Student: How does a small protein grip a surface where leucines sit among glutamines, serines and a glutamate? Greasy side chains favor burial, while polar ones need partners to replace the water they lose. The target is an AraC family transcriptional regulator from an unclassified Ideonella, and the starting design is an 81-residue minibinder.

Target: MRQDDLHTSDLHTHCDGAASAAVAPAWTAARRDPGWRRHVDVPVASRPGALAAWQLRQATDWMRAHLGLSISIADVAAQLKLSPSYFARAFRAATGQPPHQWLLQRRIELALQLLGQPSLPLGEIASLCGFADQAHFSRVFSARLGMPPSHWRARHTG

Starting design: YFSRRNRRRLIRRMKIFLRYLKQTSPDDSSRPAVAELESVLASIEGSDESDDDEEDFSDEMFEKMIDLLPEFREFIKSSAA

Here is the predicted structure of the unmutated complex.
Amino acid sequence: MRQDDLHTSDLHTHCDGAASAAVAPAWTAARRDPGWRRHVDVPVASRPGALAAWQLRQATDWMRAHLGLSISIADVAAQLKLSPSYFARAFRAATGQPPHQWLLQRRIELALQLLGQPSLPLGEIASLCGFADQAHFSRVFSARLGMPPSHWRARHTG
Amino acid sequence: YFSRRNRRRLIRRMKIFLRYLKQTSPDDSSRPAVAELESVLASIEGSDESDDDEEDFSDEMFEKMIDLLPEFREFIKSSAA
């Protein structure tokens, strides 16, 4: 594992594609949901261009379940038995954005939900969403939302 | 994935969730999942003979704690009404 891919942008922060991901809550894996097809006949996993629909769902479900942890592209790729480099390219081909950017966006979305809880301190929100610390959380949040989390919370709660 | 860092992050997250539950909805602290998580956390802290993260709890317990996270996340989302 590289030295500190857990709290830096060593995850190949390439261009940020603006792909629309119209997916239901991925981690909830519908217990009787044949939509992902329990035993699928979609043989796109052997093509080097893009993830198959079931591979994408499996990757995004896993990533959503692990937002609060330090995970790498290699960890996600291992879930699919793919190499990290192949996974990153195929993920981007399927979603329009690199896995790291996709993950950061999901973390910010969770943070927005948690900010609706005024009793939850910002440092704890940062921890729950998988940011290294509150300062890191504030920087990423500000970059994506245009204002610090404390300002956002003050506008929307009080 | 089963790194020392992720084990520490997981413990911290579970402690935050437990504290949040006790502050906002004391009734929910008796849920079986909450009781199980409290037992796991007490076991980890009670056996602190070493600072080695891998000795704190098993990979099996790690996965059990991960399985509890979705319940806590959904609880917070429903409480944010």

Tutor: The binder lays helix 1 across target L69, S70, E124 and L128, while helix 3 reaches target H66, L69, L114 and Q117. All structures and binding outcomes here are computed predictions, not measurements. Each trial makes substitutions in the reference, meaning the best binder so far, and is compared with it.

Student: Should I expect Y20H/E71S/A80N to leave binding intact, or change it?

Tutor: Change it, for the worse, the prediction says. In the reference, binder Y20 and A80 lie against target Q117, with Y20 also hydrogen bonding to it, while binder E71 has no lasting contact. The variant cannot be placed reliably, so disruption around Q117 is only a plausible explanation.

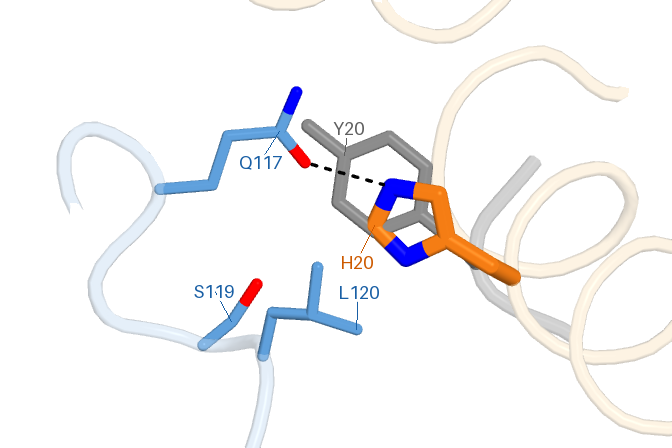
Y20H near target Q117, S119 and L120, with the old side chain gray, the new one orange and target residues blue. Dashes in these pictures mark polar contacts in a single prediction; a bond that most other predictions lack is treated as absent in the text.

Student: Characterise the effect of F2Y/R5E/S78A on binding.

Tutor: Favourable: predicted binding improves, and this becomes the reference. Binder R5 only grazes target S70, and none of the new side chains makes a steady contact. Elsewhere, binder K77 gains a hydrogen bond to target Q113, but the contacts do not reveal which substitution helps.

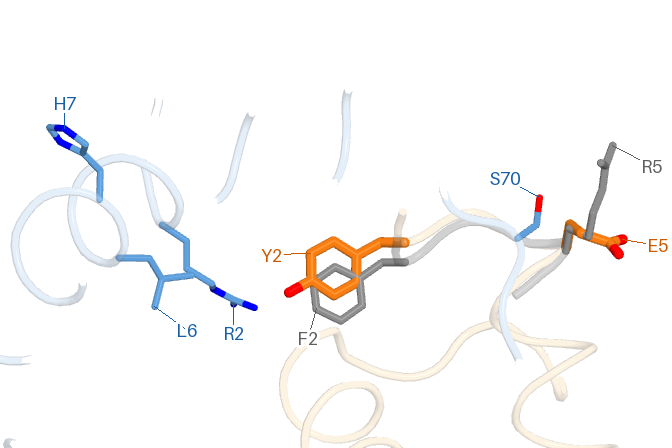
R5E and F2Y, with target R2, L6, H7 and S70.

Student: Does R73I strengthen the binder's hold?

Tutor: Yes, modelled binding strengthens, and I73 is carried forward. On binder helix 3, the arginine rests against target L110, whereas the isoleucine just brushes target L110 and L128. With so little new packing, the benefit may come from removing a charge beside those leucines.

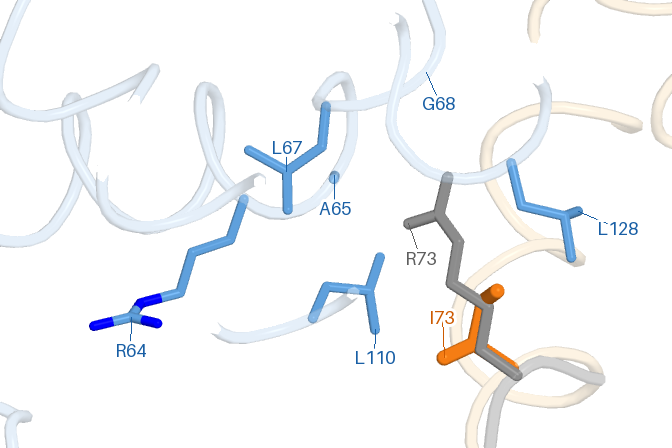
R73I, with target R64, A65, L110 and L128.

Student: Is the effect of N6H/F17Y/A80T on affinity positive, negative, or null?

Tutor: Negative in the prediction, by a large margin. In the reference, binder N6 fits against target L69 and S70 and hydrogen bonds to the S70 backbone. Binder A80 meets target Q117, and binder F17 has no steady partner. Larger residues might crowd these spots, but the variant gives no trustworthy structure to check.

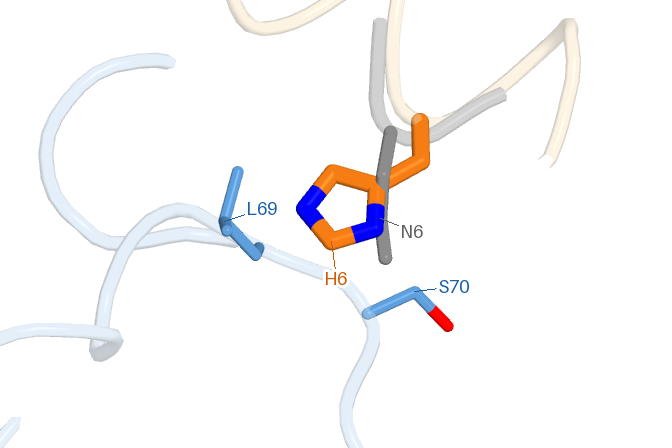
N6H beside target L69 and S70, with the variant laid onto the earlier design's pose.

Student: Tell me whether S79R improves affinity.

Tutor: No, predicted affinity is steady, so the reference stays. Near the end of binder helix 3, position 79 goes from a glancing touch on target Q117 to a backbone hydrogen bond with it, an interaction that makes no use of arginine's side chain.

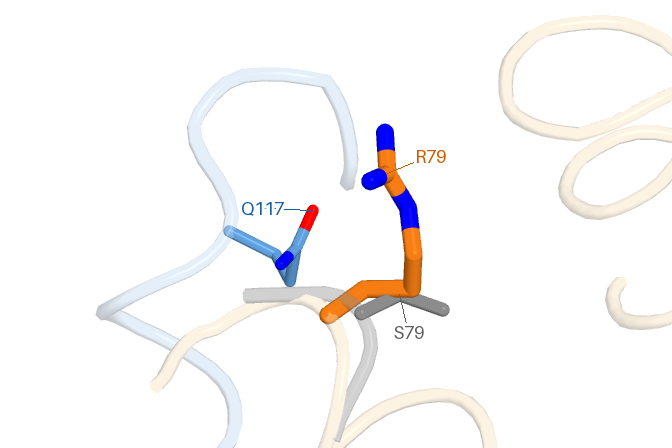
S79R beside target Q117.

Student: Describe the change in predicted affinity resulting from R13L/P32K.

Tutor: Predicted affinity rises sharply, and both substitutions join the reference. Binder R13, on helix 1, lies against target G68 and L128 and hydrogen bonds to the L128 backbone. Leucine gives up that bond, keeps both neighbours and adds target S127. Binder R12 also gains a hydrogen bond to S127, and binder L10 settles against target L69. Position 32, on binder helix 2, contacts nothing steadily either way. I infer that a nonpolar side chain suits position 13, though the two substitutions are not separated.

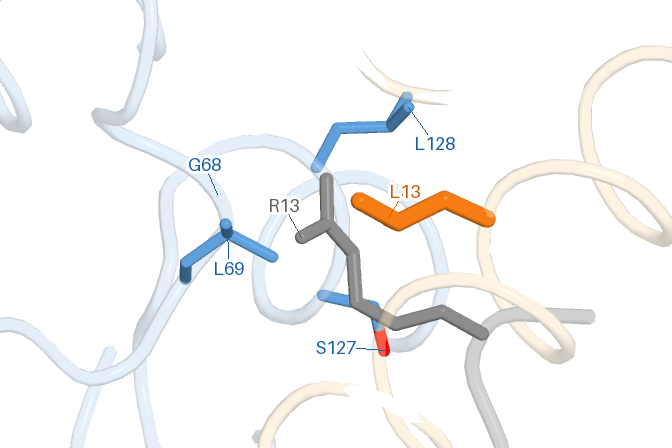
R13L among target G68, L69, S127 and L128.

Student: Should I expect E36Q/M61L to change binding?

Tutor: Expect binding to stay intact, with neither substitution kept. These positions, on binder helices 2 and 3, have no regular target contact before or after. Binder F62 loses its packing against target L69 at no evident cost.

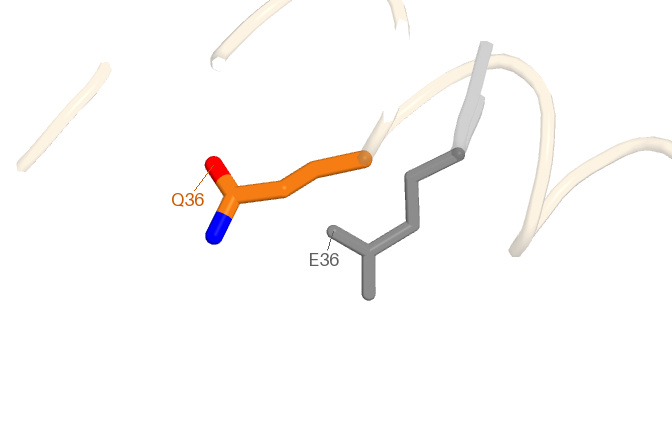
E36Q, with no target residue close enough to draw.

Student: How would you characterise M61L/E63F/S79R?

Tutor: Neutral: computed binding is essentially unaltered. Binder positions 61 and 63 stay out of steady contact, and 79 keeps its backbone bond to target Q117. The pose shifts, bringing binder Y20, L69 and K77 against target L120, L69 and L110, respectively. Meanwhile binder Y1 leaves target H66, and binder F62 leaves target L69. The gains and losses may cancel.

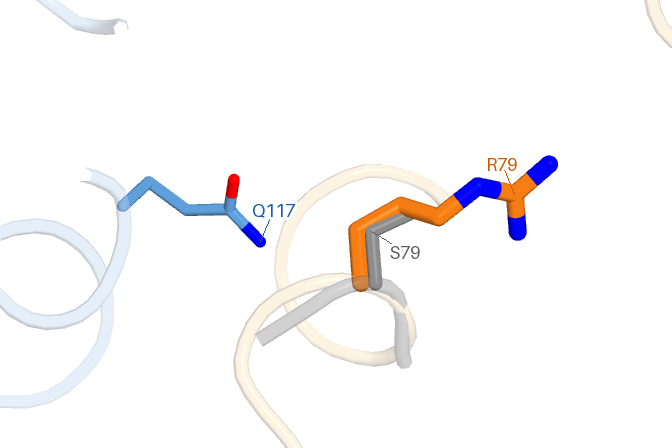
S79R beside target Q117, with the old binder laid onto the new pose.

Student: Does L10I/E63F strengthen binding?

Tutor: No, predicted binding gets weaker. Binder L10 reaches target L69 from helix 1, but isoleucine does not, and position 63 still has no partner. Binder R12 loses its bond to target S127 and binder F62 leaves L69, although binder R19 and Y20 gain packing against target E124 and L120. Since E63F also appears in the preceding neutral trial, I suspect L10I: isoleucine branches nearer the backbone and may fit less well.

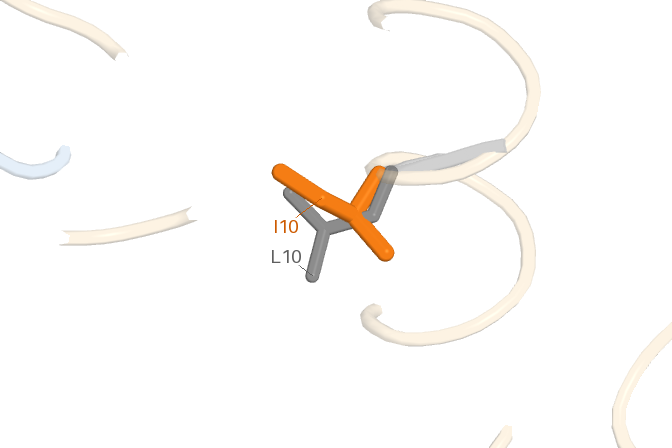
L10I, with the old binder laid onto the new pose and no target residue near enough to draw.

Student: Is the effect of I16V/F72M/S79K positive, negative, or null?

Tutor: Null, as modelled. At binder position 16, valine still meets target E124 and L128, so a slightly smaller hydrophobic residue seems sufficient. Binder position 72 makes no steady contact, and 79 retains its backbone bond to target Q117. Binder F62 again parts from target L69.

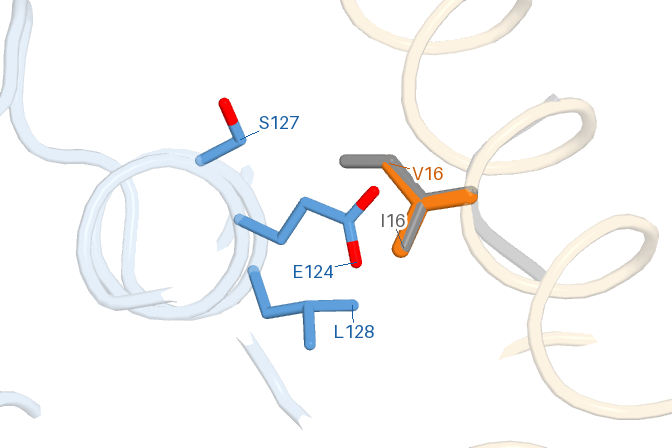
I16V beside target E124, S127 and L128.

Student: Can you tell me whether E63F/I76V improves affinity?

Tutor: No improvement: predicted affinity drops. Binder I76, on helix 3, presses against target L114 and Q117. Valine, one carbon smaller, keeps the backbone bond to Q117 but loses that packing. Binder K77 gains a backbone bond to Q117, and binder Y1 loses target H66. With binder F63 making no steady contact, I76V is the likelier cause.

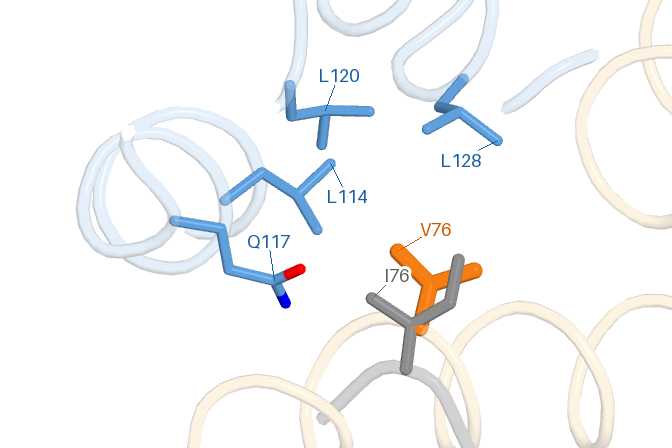
I76V near target L114, Q117, L120 and L128, with the old binder laid onto the new pose.

Student: Describe what K64A/S79R does to predicted affinity.

Tutor: It holds steady. Binder position 64 has no stable contact either way, and R79 only skims target Q117, without the backbone bond. In a shifted pose, binder Y20 gains target L120, while binder R12 loses its bond to target S127 and binder F62 leaves target L69. Those lost contacts appear dispensable here.

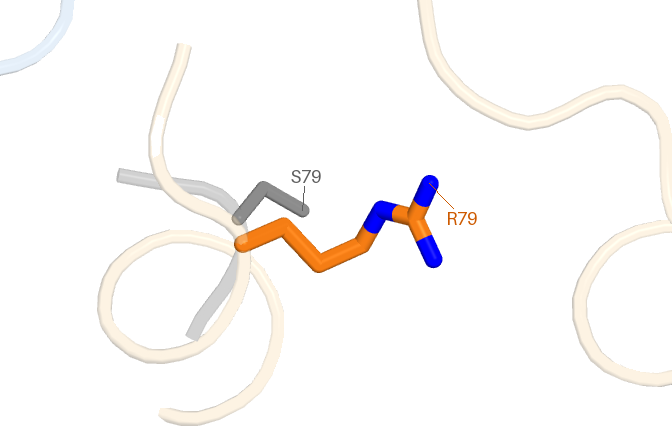
S79R, with the old binder laid onto the new pose and no target residue within drawing range.

Student: Should I expect I16Q/E74G/A80R to leave binding intact?

Tutor: No, expect a large change for the worse. In the reference, binder I16 covers target E124 and L128, binder A80 meets target Q117, and binder E74 has no steady partner. Glutamine puts a polar group by a leucine, glycine can loosen a helix, and arginine needs far more room than alanine. Any could matter, and the variant has no dependable pose to distinguish them.

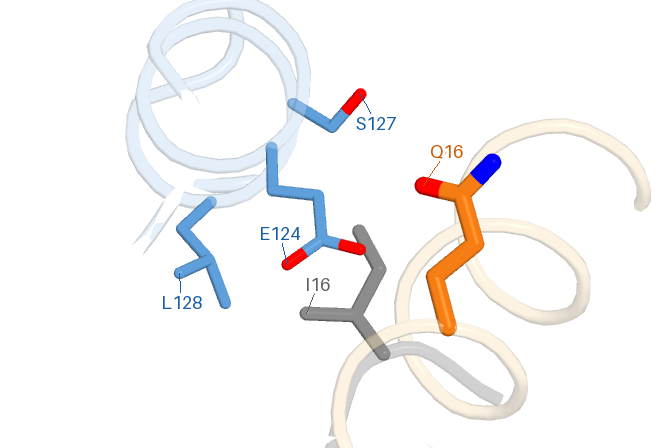
I16Q near target E124, S127 and L128, with the variant laid onto the earlier design's pose.

Student: Characterise the effect of P70R/F72Y/E74T.

Tutor: Neutral: predicted binding is about the same. Binder R70 reaches target A65, which the proline does not, and binder Y20 picks up target L120. Binder positions 72 and 74 remain without steady partners. Extra contacts do not automatically make a better design.

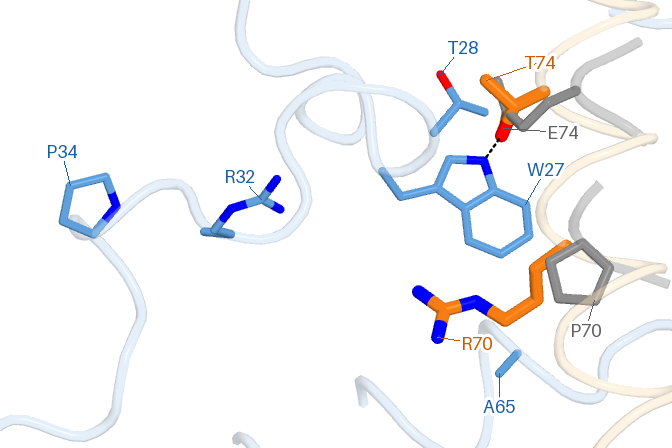
P70R and E74T, with target W27, T28, R32, P34 and A65.

Student: Does Y20L/I76E tighten the binder's hold?

Tutor: No, modelled binding weakens. Binder position 20 trades its hydrogen bond to target Q117 for packing against target L120. Binder E76 keeps the backbone bond to Q117 but loses isoleucine's packing against target L114 and Q117. The pose shifts, and binder L10 leaves target L69. A carboxylate probably suits the L114 surface poorly, but either substitution could contribute.

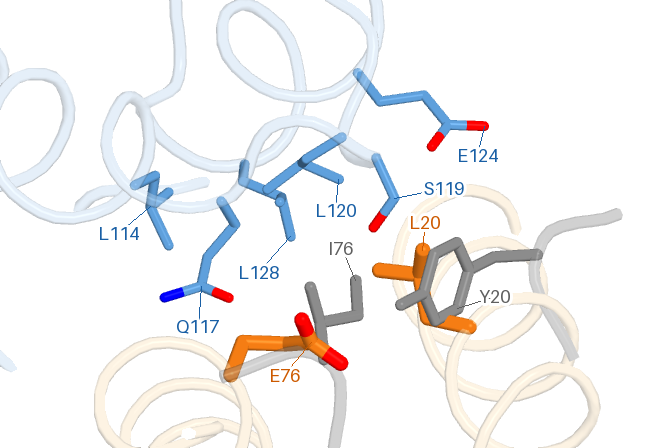
I76E and Y20L, with target L114, Q117, L120 and L128.

Student: Is I76V alone positive, negative, or null for affinity?

Tutor: Negative, by prediction. This time valine still touches target L114, but loses both the packing and the backbone bond with target Q117. The substitution is therefore harmful without E63F. Isoleucine's extra carbon probably lets it span both target residues, which neither valine nor glutamate does with its side chain.

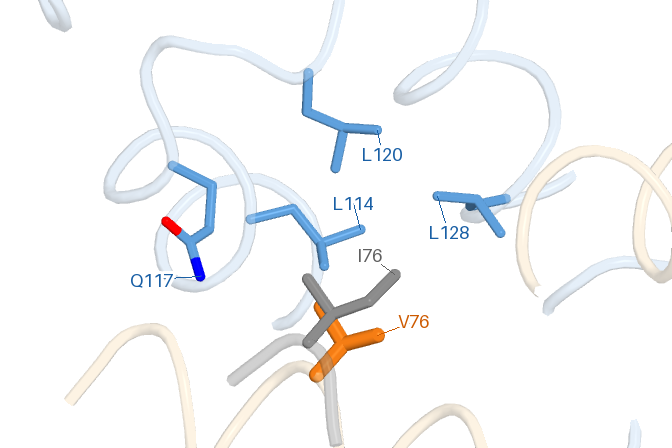
I76V beside target L114, Q117, L120 and L128.

Student: Tell me whether Y1L/F72L/K77E improves affinity.

Tutor: No, computed affinity is steady. At the binder's N-terminus, leucine keeps tyrosine's packing against target W62 and H66, without the hydrogen bond to H66. Binder E77 loses lysine's bond to target Q113 and only grazes target L110 and Q113, while binder position 72 remains uninvolved. Neither hydrogen bond seems essential.

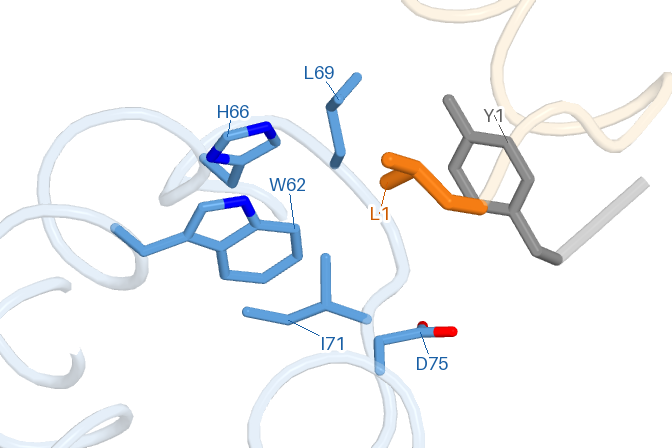
Y1L near target W62, H66, L69, I71 and D75.

Student: Describe the change in predicted affinity from L13I/F72L/E74K.

Tutor: It stays about level. Binder I13 retains target G68 and L128 while losing target S127, and binder positions 72 and 74 make no lasting contact. This fits the idea that position 13 favors nonpolar character and allows some freedom of shape.

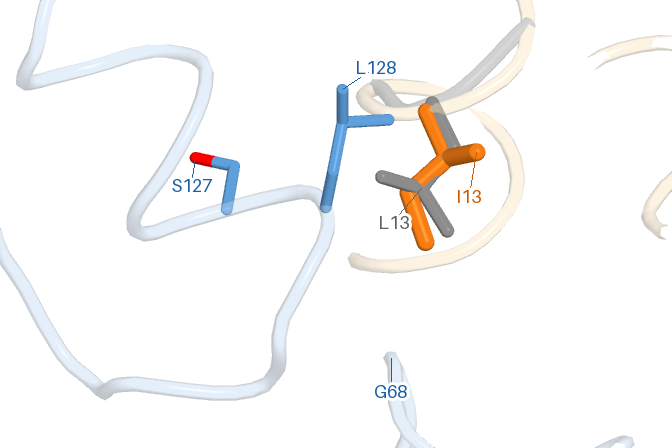
L13I beside target G68, S127 and L128, with the old binder laid onto the new pose.

Student: Which design is best overall?

Tutor: The one carrying F2Y/R5E/R13L/P32K/R73I/S78A. Its predicted binding is far better than the starting design's, and its interface is modelled with confidence.

Final design: YYSRENRRRLIRLMKIFLRYLKQTSPDDSSRKAVAELESVLASIEGSDESDDDEEDFSDEMFEKMIDLLPEFIEFIKASAA

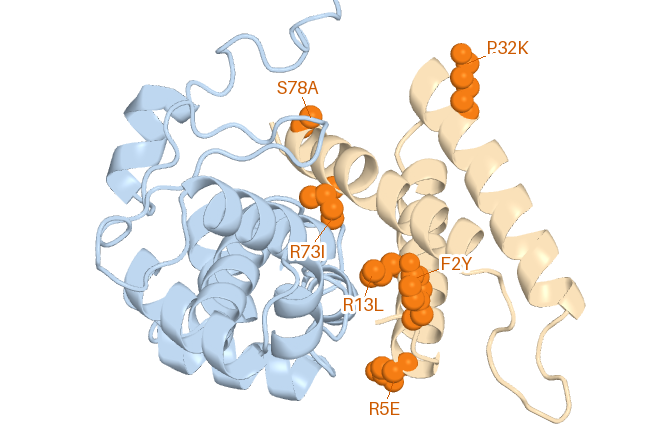
The final complex, with the target pale blue, the binder pale orange and side chains that differ from the start as orange spheres.

Student: What does this target want from a binder?

Tutor: The predictions favor well-fitted nonpolar side chains against its leucines. On binder helix 1, that means leucine at 10 for target L69, and leucine or isoleucine at 13 and isoleucine or valine at 16 for target L128, all inferred from combined substitutions. On helix 3, single substitutions favor isoleucine over arginine at 73, and isoleucine over valine at 76, against target L114 and Q117.

Around that core, the favored design keeps polar partners: binder N6 and R9 for the backbones of target S70 and G130, binder R19 in a salt bridge with target E124, and binder Y20 for target Q117. Their individual worth is untested. Binder positions 1, 72, 77 and 79 tolerate the changes tried.

The predictions argue against shortening binder I76. More tentatively, they also disfavor polar or charged residues at 16 and 76, replacing N6 or Y20, and putting anything larger than alanine at 80.